# Mutating a nanobody against ribosomal protein uL24

The site on large ribosomal subunit protein uL24 from Bacteroidota poses a problem of mixed chemistry. Hydrophobic side chains lie among glutamates and lysines, next to a polar loop. A binder must cover the nonpolar patches while supplying partners for the charged and hydrogen-bonding groups it buries. All structures here are modelled, and every effect on binding is a computed judgement of the interface, not a measurement.

Target sequence: MKKLILKKGDTVKVISGESRGQEGKIISIDTKKNRVIVEGVNLISKSEKPSAKNTNGGITKKEGSIHISNLMFVEGGKTVRLGRRTDEKTGKTERYSKKTKEAVK

Starting nanobody (VHH, 125 residues): QVQLVESGGGSVQAGGSLRLSCAASGNISDFFAMGWFRQGPGKEREGVASIRLRISMTYYTDSVKGRFTISQDNAKNTIYLQMNSLKPEDTAMYFCAGIKDYTPYVLYIEEYAYWGRGTQVTVSS

Numbering is sequential along each chain and follows no antibody scheme. Each candidate is made from the incumbent, the best design so far, and compared with it.

At the start, the binder's CDR2 loop pairs Arg52 with target Glu39 and Glu63, and Arg54 with Glu39. Its Ile55 rests against target Glu39 and Gly40, and its Met57 against Leu43. In CDR3, Tyr102 covers target Ile27, Ser28 and Ile37, Pro104 meets Lys62, and Tyr108 and Glu110 lie against the loop around Lys53.

## 1. Y102F

With Y102F in place, the target is predicted to be engaged less well than by the incumbent. Binder Tyr102 lies on the strand residues Ile27, Ser28 and Ile37 of the target. Phenylalanine keeps the ring and drops the hydroxyl, yet the candidate has no reliable pose. The hydroxyl may suit this partly polar surface, although no specific hydrogen bond accounts for it. Tyr102 stays.

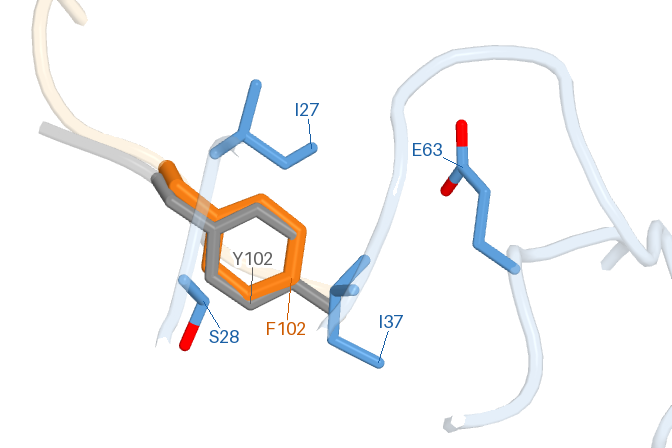
Y102F beside target Ile27, Ser28, Ile37 and Glu63, with the old side chain gray, the new one orange and target residues blue. The close-ups each come from a single predicted structure, whose polar contacts are dashed; the text counts only contacts that most of the models share.

## 2. R52K, R54Y and M57W

With R52K, R54Y and M57W in place, predicted binding falls. In the incumbent, these CDR2 positions supply the salt bridges to target Glu39 and Glu63 and the contact with Leu43. Lysine keeps a charge but offers fewer hydrogen-bond donors than arginine, tyrosine removes a charge, and tryptophan adds bulk. The candidate cannot be placed with confidence, and the loss cannot be assigned to one mutation. None is kept.

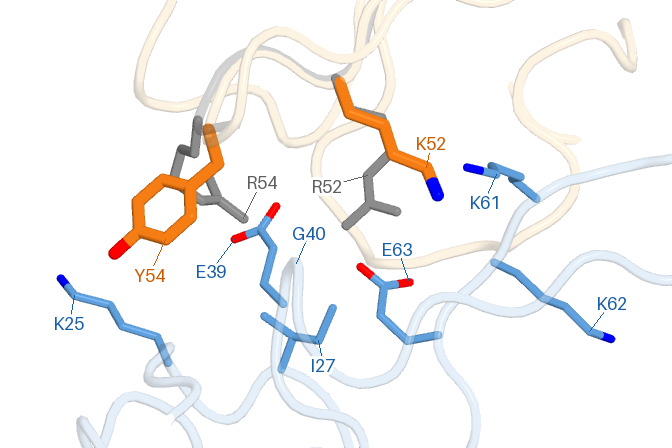
R52K and R54Y laid onto the incumbent's pose, with target residues including Glu39, Gly40 and Glu63.

## 3. Y102W

When Y102W is introduced, the complex is predicted to be weaker. The binder's contact with target Ile27, Ser28 and Ile37 gives way to an uncertain pose. Since both a smaller and a larger aromatic side chain fare worse, the patch appears to favor tyrosine's particular shape and polarity. The incumbent stands.

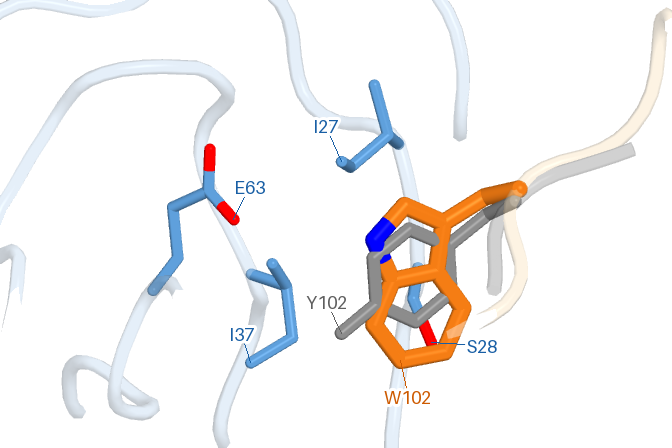
Y102W beside target Ile27, Ser28, Ile37 and Glu63.

## 4. L53I

L53I counts as an upgrade to predicted binding. This CDR2 position makes no persistent target contact as either leucine or isoleucine, so contacts do not explain the gain. It lies between binder Arg52 and Arg54, where a β-branched side chain might steady the loop that presents them. The candidate becomes the incumbent.

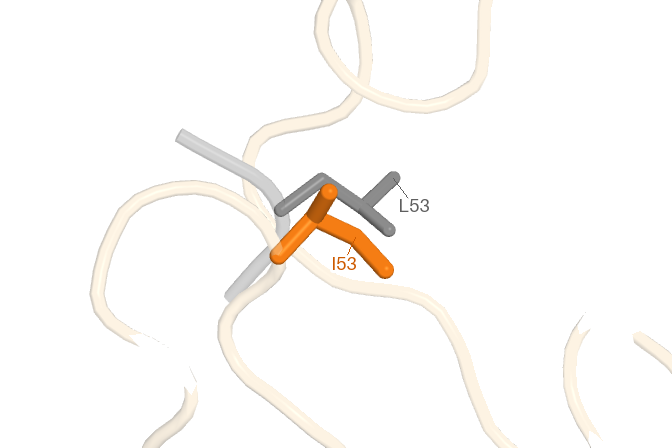
L53I, with no target residue near enough to be drawn.

## 5. V106G

With V106G in place, the modelled binder engages the target far less well than the incumbent does. Binder Val106, in CDR3, has no lasting contact with the target, yet its replacement leaves the pose unresolved. Glycine permits more backbone conformations, so the effect may arise through the shape of the loop in this sequence. The mutation is not retained.

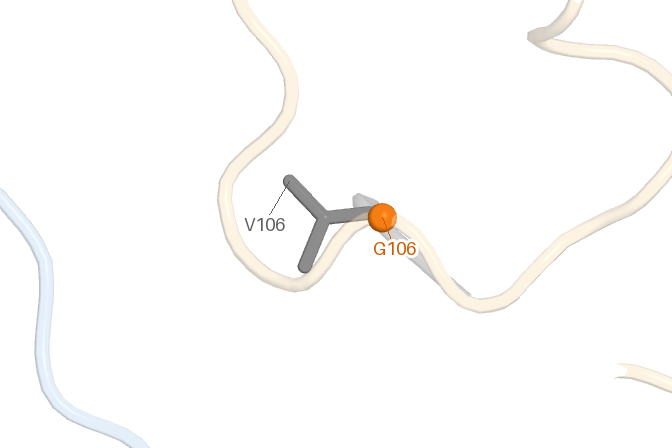
V106G laid onto the incumbent's pose, with no target residue in drawing range.

## 6. Y59D, Y102M and Y108W

With Y59D, Y102M and Y108W in place, computed binding falls sharply. In the incumbent, Tyr59 in CDR2 hydrogen-bonds to the backbone of target Lys61, Tyr102 covers the Ile27 patch, and Tyr108 in CDR3 grazes target Lys53. Aspartate is much shorter than tyrosine, methionine lacks its flat ring, and tryptophan needs more room. No dependable pose emerges, and any of these changes could contribute. All are discarded.

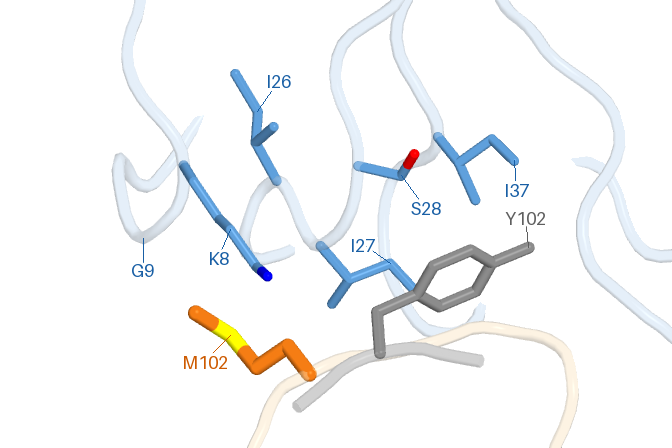
Y102M among target residues including Ile27, Ser28 and Ile37.

## 7. F32I, R54L and Y108I

When F32I, R54L and Y108I are introduced, the predicted complex is much weaker. Binder Phe32, in CDR1, only brushes target Ile27 and Glu39, and Tyr108 only brushes Lys53, whereas Arg54 both packs against Glu39 and pairs with its charge. The candidate has no well-defined pose. Leucine cannot form that salt bridge, a plausible cost, but its effect is not separated from the loss of the aromatic rings. The incumbent is unchanged.

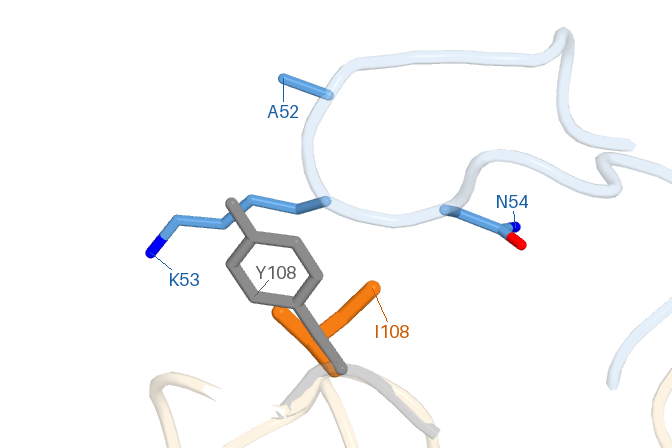
Y108I laid onto the incumbent's pose, near target Ala52, Lys53 and Asn54.

## 8. I109L

I109L is a predicted upgrade to binding. Neither side chain at this CDR3 position touches the target consistently, so the contacts offer no explanation. Moving the branch point away from the backbone may let the loop settle differently. The new incumbent carries L53I and I109L.

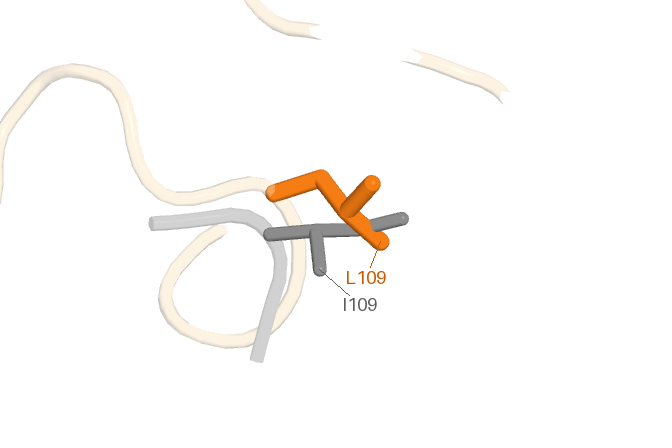
I109L, with no target residue close enough to show.

## 9. V106G with Leu109 present

With V106G in place, the target is expected to be engaged far less well than by the new incumbent. Binder Val106 again has no stable target contact, and the glycine variant again lacks a trustworthy pose. Leu109 evidently does not offset the change, and the candidate is set aside.

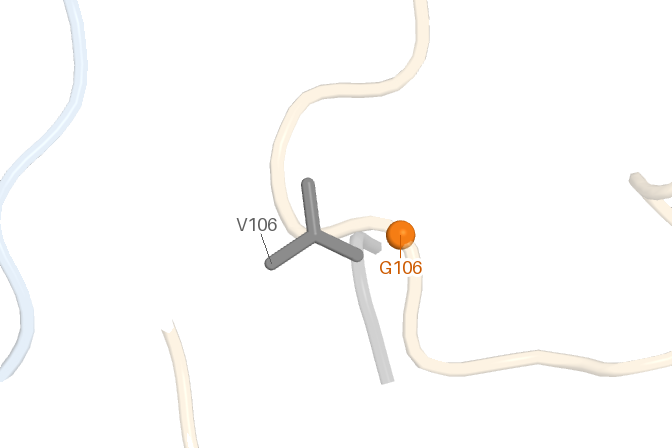
V106G in the Leu109 background, with no target residue near enough to appear.

## 10. R54K, Y102V and Y108D

With R54K, Y102V and Y108D in place, predicted binding drops steeply. The incumbent's Arg54 bridges to target Glu39, Tyr102 covers Ile27, Ser28 and Ile37, and Tyr108 now rests on Ala52 and Lys53. Lysine preserves the positive charge, and aspartate could in principle pair with target Lys53, but both aromatic surfaces disappear. The pose is uncertain and the individual effects are unknown. Nothing is carried forward.

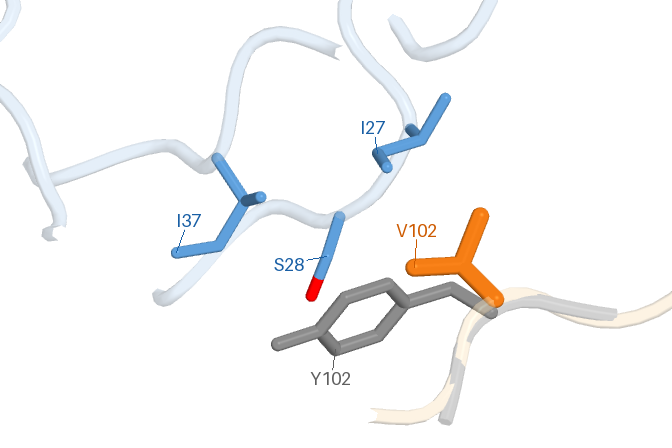
Y102V laid onto the incumbent's pose, beside target Ile27, Ser28 and Ile37.

## 11. F32Y, M57L and V106G

When F32Y, M57L and V106G are introduced, the complex is predicted to be tighter. Binder Phe32 packs against target Ile27, whereas Tyr32 lightly touches Ile27, Glu39 and Glu63. Leu57 keeps methionine's contact with target Leu43 but gives up Lys61. Gly106 grazes target Glu48 and Asn56, where valine had no regular contact.

The pose also shifts, bringing the binder's framework against the target loop. Binder Phe37 meets Thr55, Glu46 meets Ala52, and Gly47 forms a backbone-to-backbone hydrogen bond with Ala52. In exchange, binder Tyr105 leaves target Lys53, Tyr108 leaves Ala52, and Glu111 loses its salt bridge to Lys53.

Because V106G alone is predicted to be very harmful, its effect appears to depend on F32Y, M57L or both. Glycine's flexibility may be tolerable only when they support the shifted pose. No single mutation can be credited, and all three pass into the new incumbent.

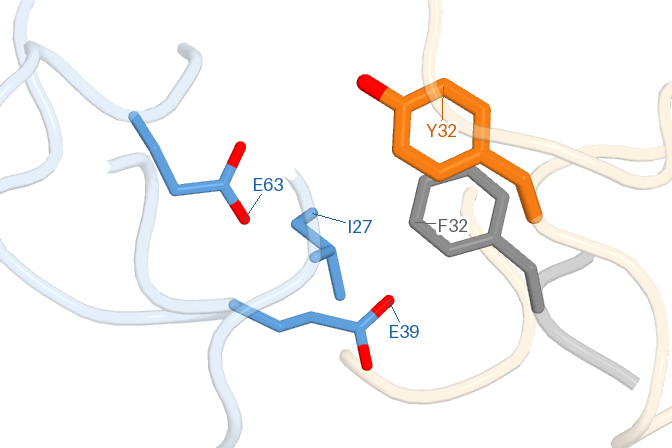
F32Y beside target Ile27, Glu39 and Glu63.

## 12. R54Y

R54Y amounts to a large downgrade to predicted binding. Binder Arg54 lies against target Glu39 and forms a salt bridge with it. Tyrosine offers packing surface but no charge, and no convincing pose results. This isolated mutation suggests that the arginine's pairing with Glu39 matters, consistent with the losses in the combinations that replace it. Arg54 remains.

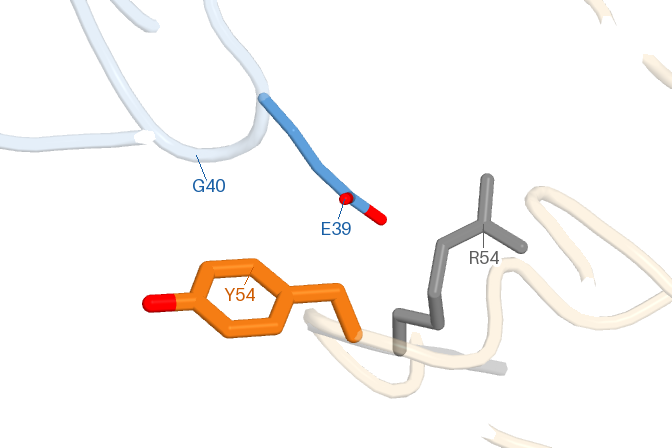
R54Y beside target Glu39 and Gly40.

## 13. L107S

With L107S in place, the model has the target engaged less well than by the incumbent. Binder Leu107, in CDR3, packs against target Asn56 while its backbone hydrogen-bonds to Thr55 and Asn56. Serine still touches Asn56 and adds a side-chain hydrogen bond to it, but those backbone bonds vanish. Binder Gly47 also loses its bond to target Ala52, and Ser50 its bonds to Thr55. Leucine probably helps hold the loops in register, which the new polar contact does not make up for. Leu107 is retained.

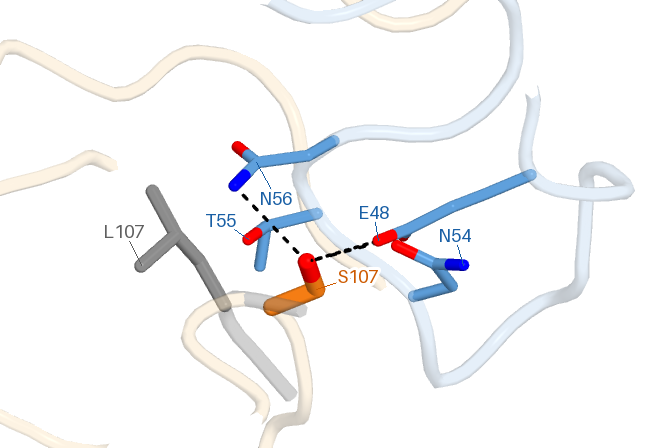
L107S beside target Glu48, Asn54, Thr55 and Asn56.

## 14. T103D

With T103D in place, predicted binding stays about level. Binder Thr103, in CDR3, hydrogen-bonds to target Lys62 through its backbone. Aspartate might seem a natural partner for that lysine, but it makes no sustained target contact. Elsewhere, binder Tyr60 gains a backbone bond with target Thr55, while Leu107 loses its bonds to Thr55 and Ser50 loses its bond to that residue's backbone. The rearrangement brings no clear benefit, so the incumbent keeps Thr103.

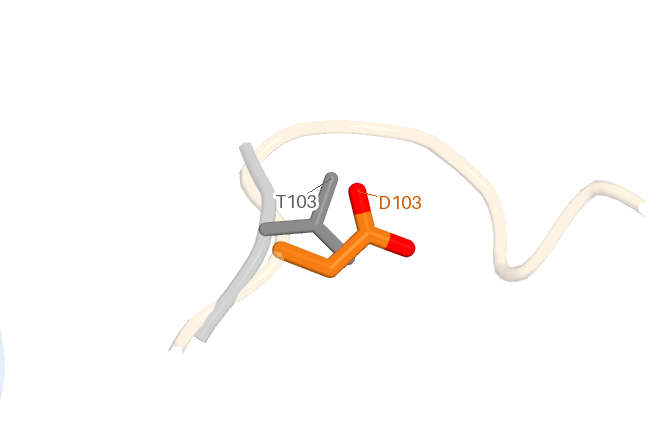
T103D, with no target residue within drawing distance.

## 15. I55M

When I55M is introduced, the computed complex is far weaker. Binder Ile55 sits against target Glu39 and Gly40, where the absence of a glycine side chain allows a close approach. Methionine is also hydrophobic, but longer and more flexible, and the candidate finds no secure pose. Compact, branched shape seems to matter here. The mutation is dropped.

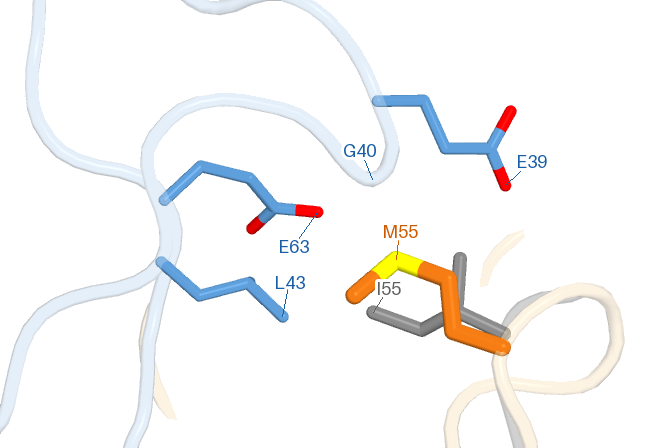
I55M beside target Glu39, Gly40, Leu43 and Glu63.

## 16. R52Y

R52Y is a major downgrade to predicted binding. Binder Arg52 forms salt bridges with both Glu39 and Glu63 of the target. A neutral ring cannot compensate these neighboring carboxylates, which probably explains why the pose becomes indeterminate. The incumbent keeps Arg52.

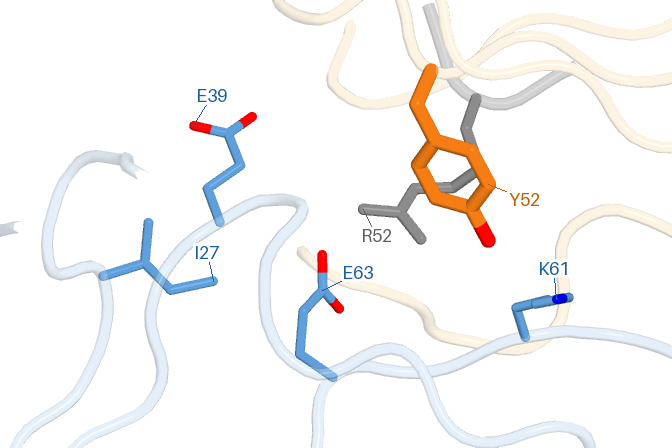
R52Y beside target Ile27, Glu39, Lys61 and Glu63.

## The final design

The best design is candidate 11, carrying F32Y, L53I, M57L, V106G and I109L. It is predicted to bind far better than the starting nanobody, with moderate confidence in the modelled interface.

Final sequence: QVQLVESGGGSVQAGGSLRLSCAASGNISDFYAMGWFRQGPGKEREGVASIRIRISLTYYTDSVKGRFTISQDNAKNTIYLQMNSLKPEDTAMYFCAGIKDYTPYGLYLEEYAYWGRGTQVTVSS

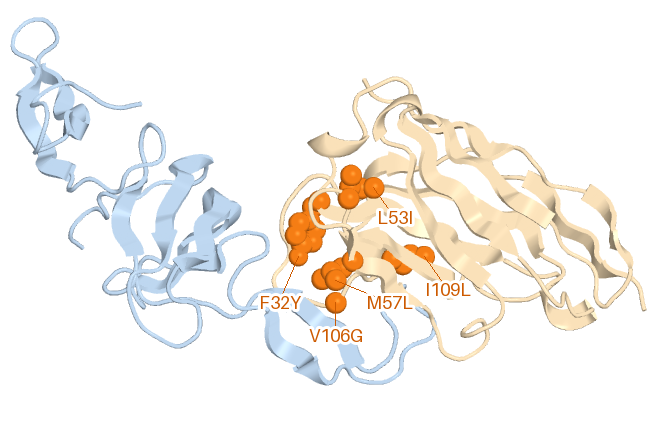
The final complex, with the target pale blue, the binder pale orange and side chains that differ from the start as orange spheres.

## What the target wants from a binder

The predictions favor arginines at binder positions 52 and 54, facing the acidic pair Glu39 and Glu63. Beside them, they favor a compact isoleucine at 55 against target Glu39 and Gly40, with an aliphatic residue at 57 on Leu43. The patch of Ile27, Ser28 and Ile37 is best served by tyrosine at binder position 102.

Much of the remaining interface uses backbone hydrogen bonds. Binder residues 103 to 105 offer their backbone to target Lys62, and Tyr59 bonds to the backbone of Lys61. The target loop from Ser51 to Asn56 is held by the binder's Phe37, Glu46, Gly47, Ser50, Leu107, Tyr108, Leu109 and Tyr112, with target Thr55 as a focus. Leucine is preferred to serine at 107, and the gains from Ile53 and Leu109 suggest that residues shaping the binder's loops also matter.

The predictions argue against tyrosine in place of either arginine, methionine at 55, and phenylalanine or tryptophan at 102. Aspartate at 103 offers no advantage, and glycine at 106 is favored only in the company of Tyr32 and Leu57.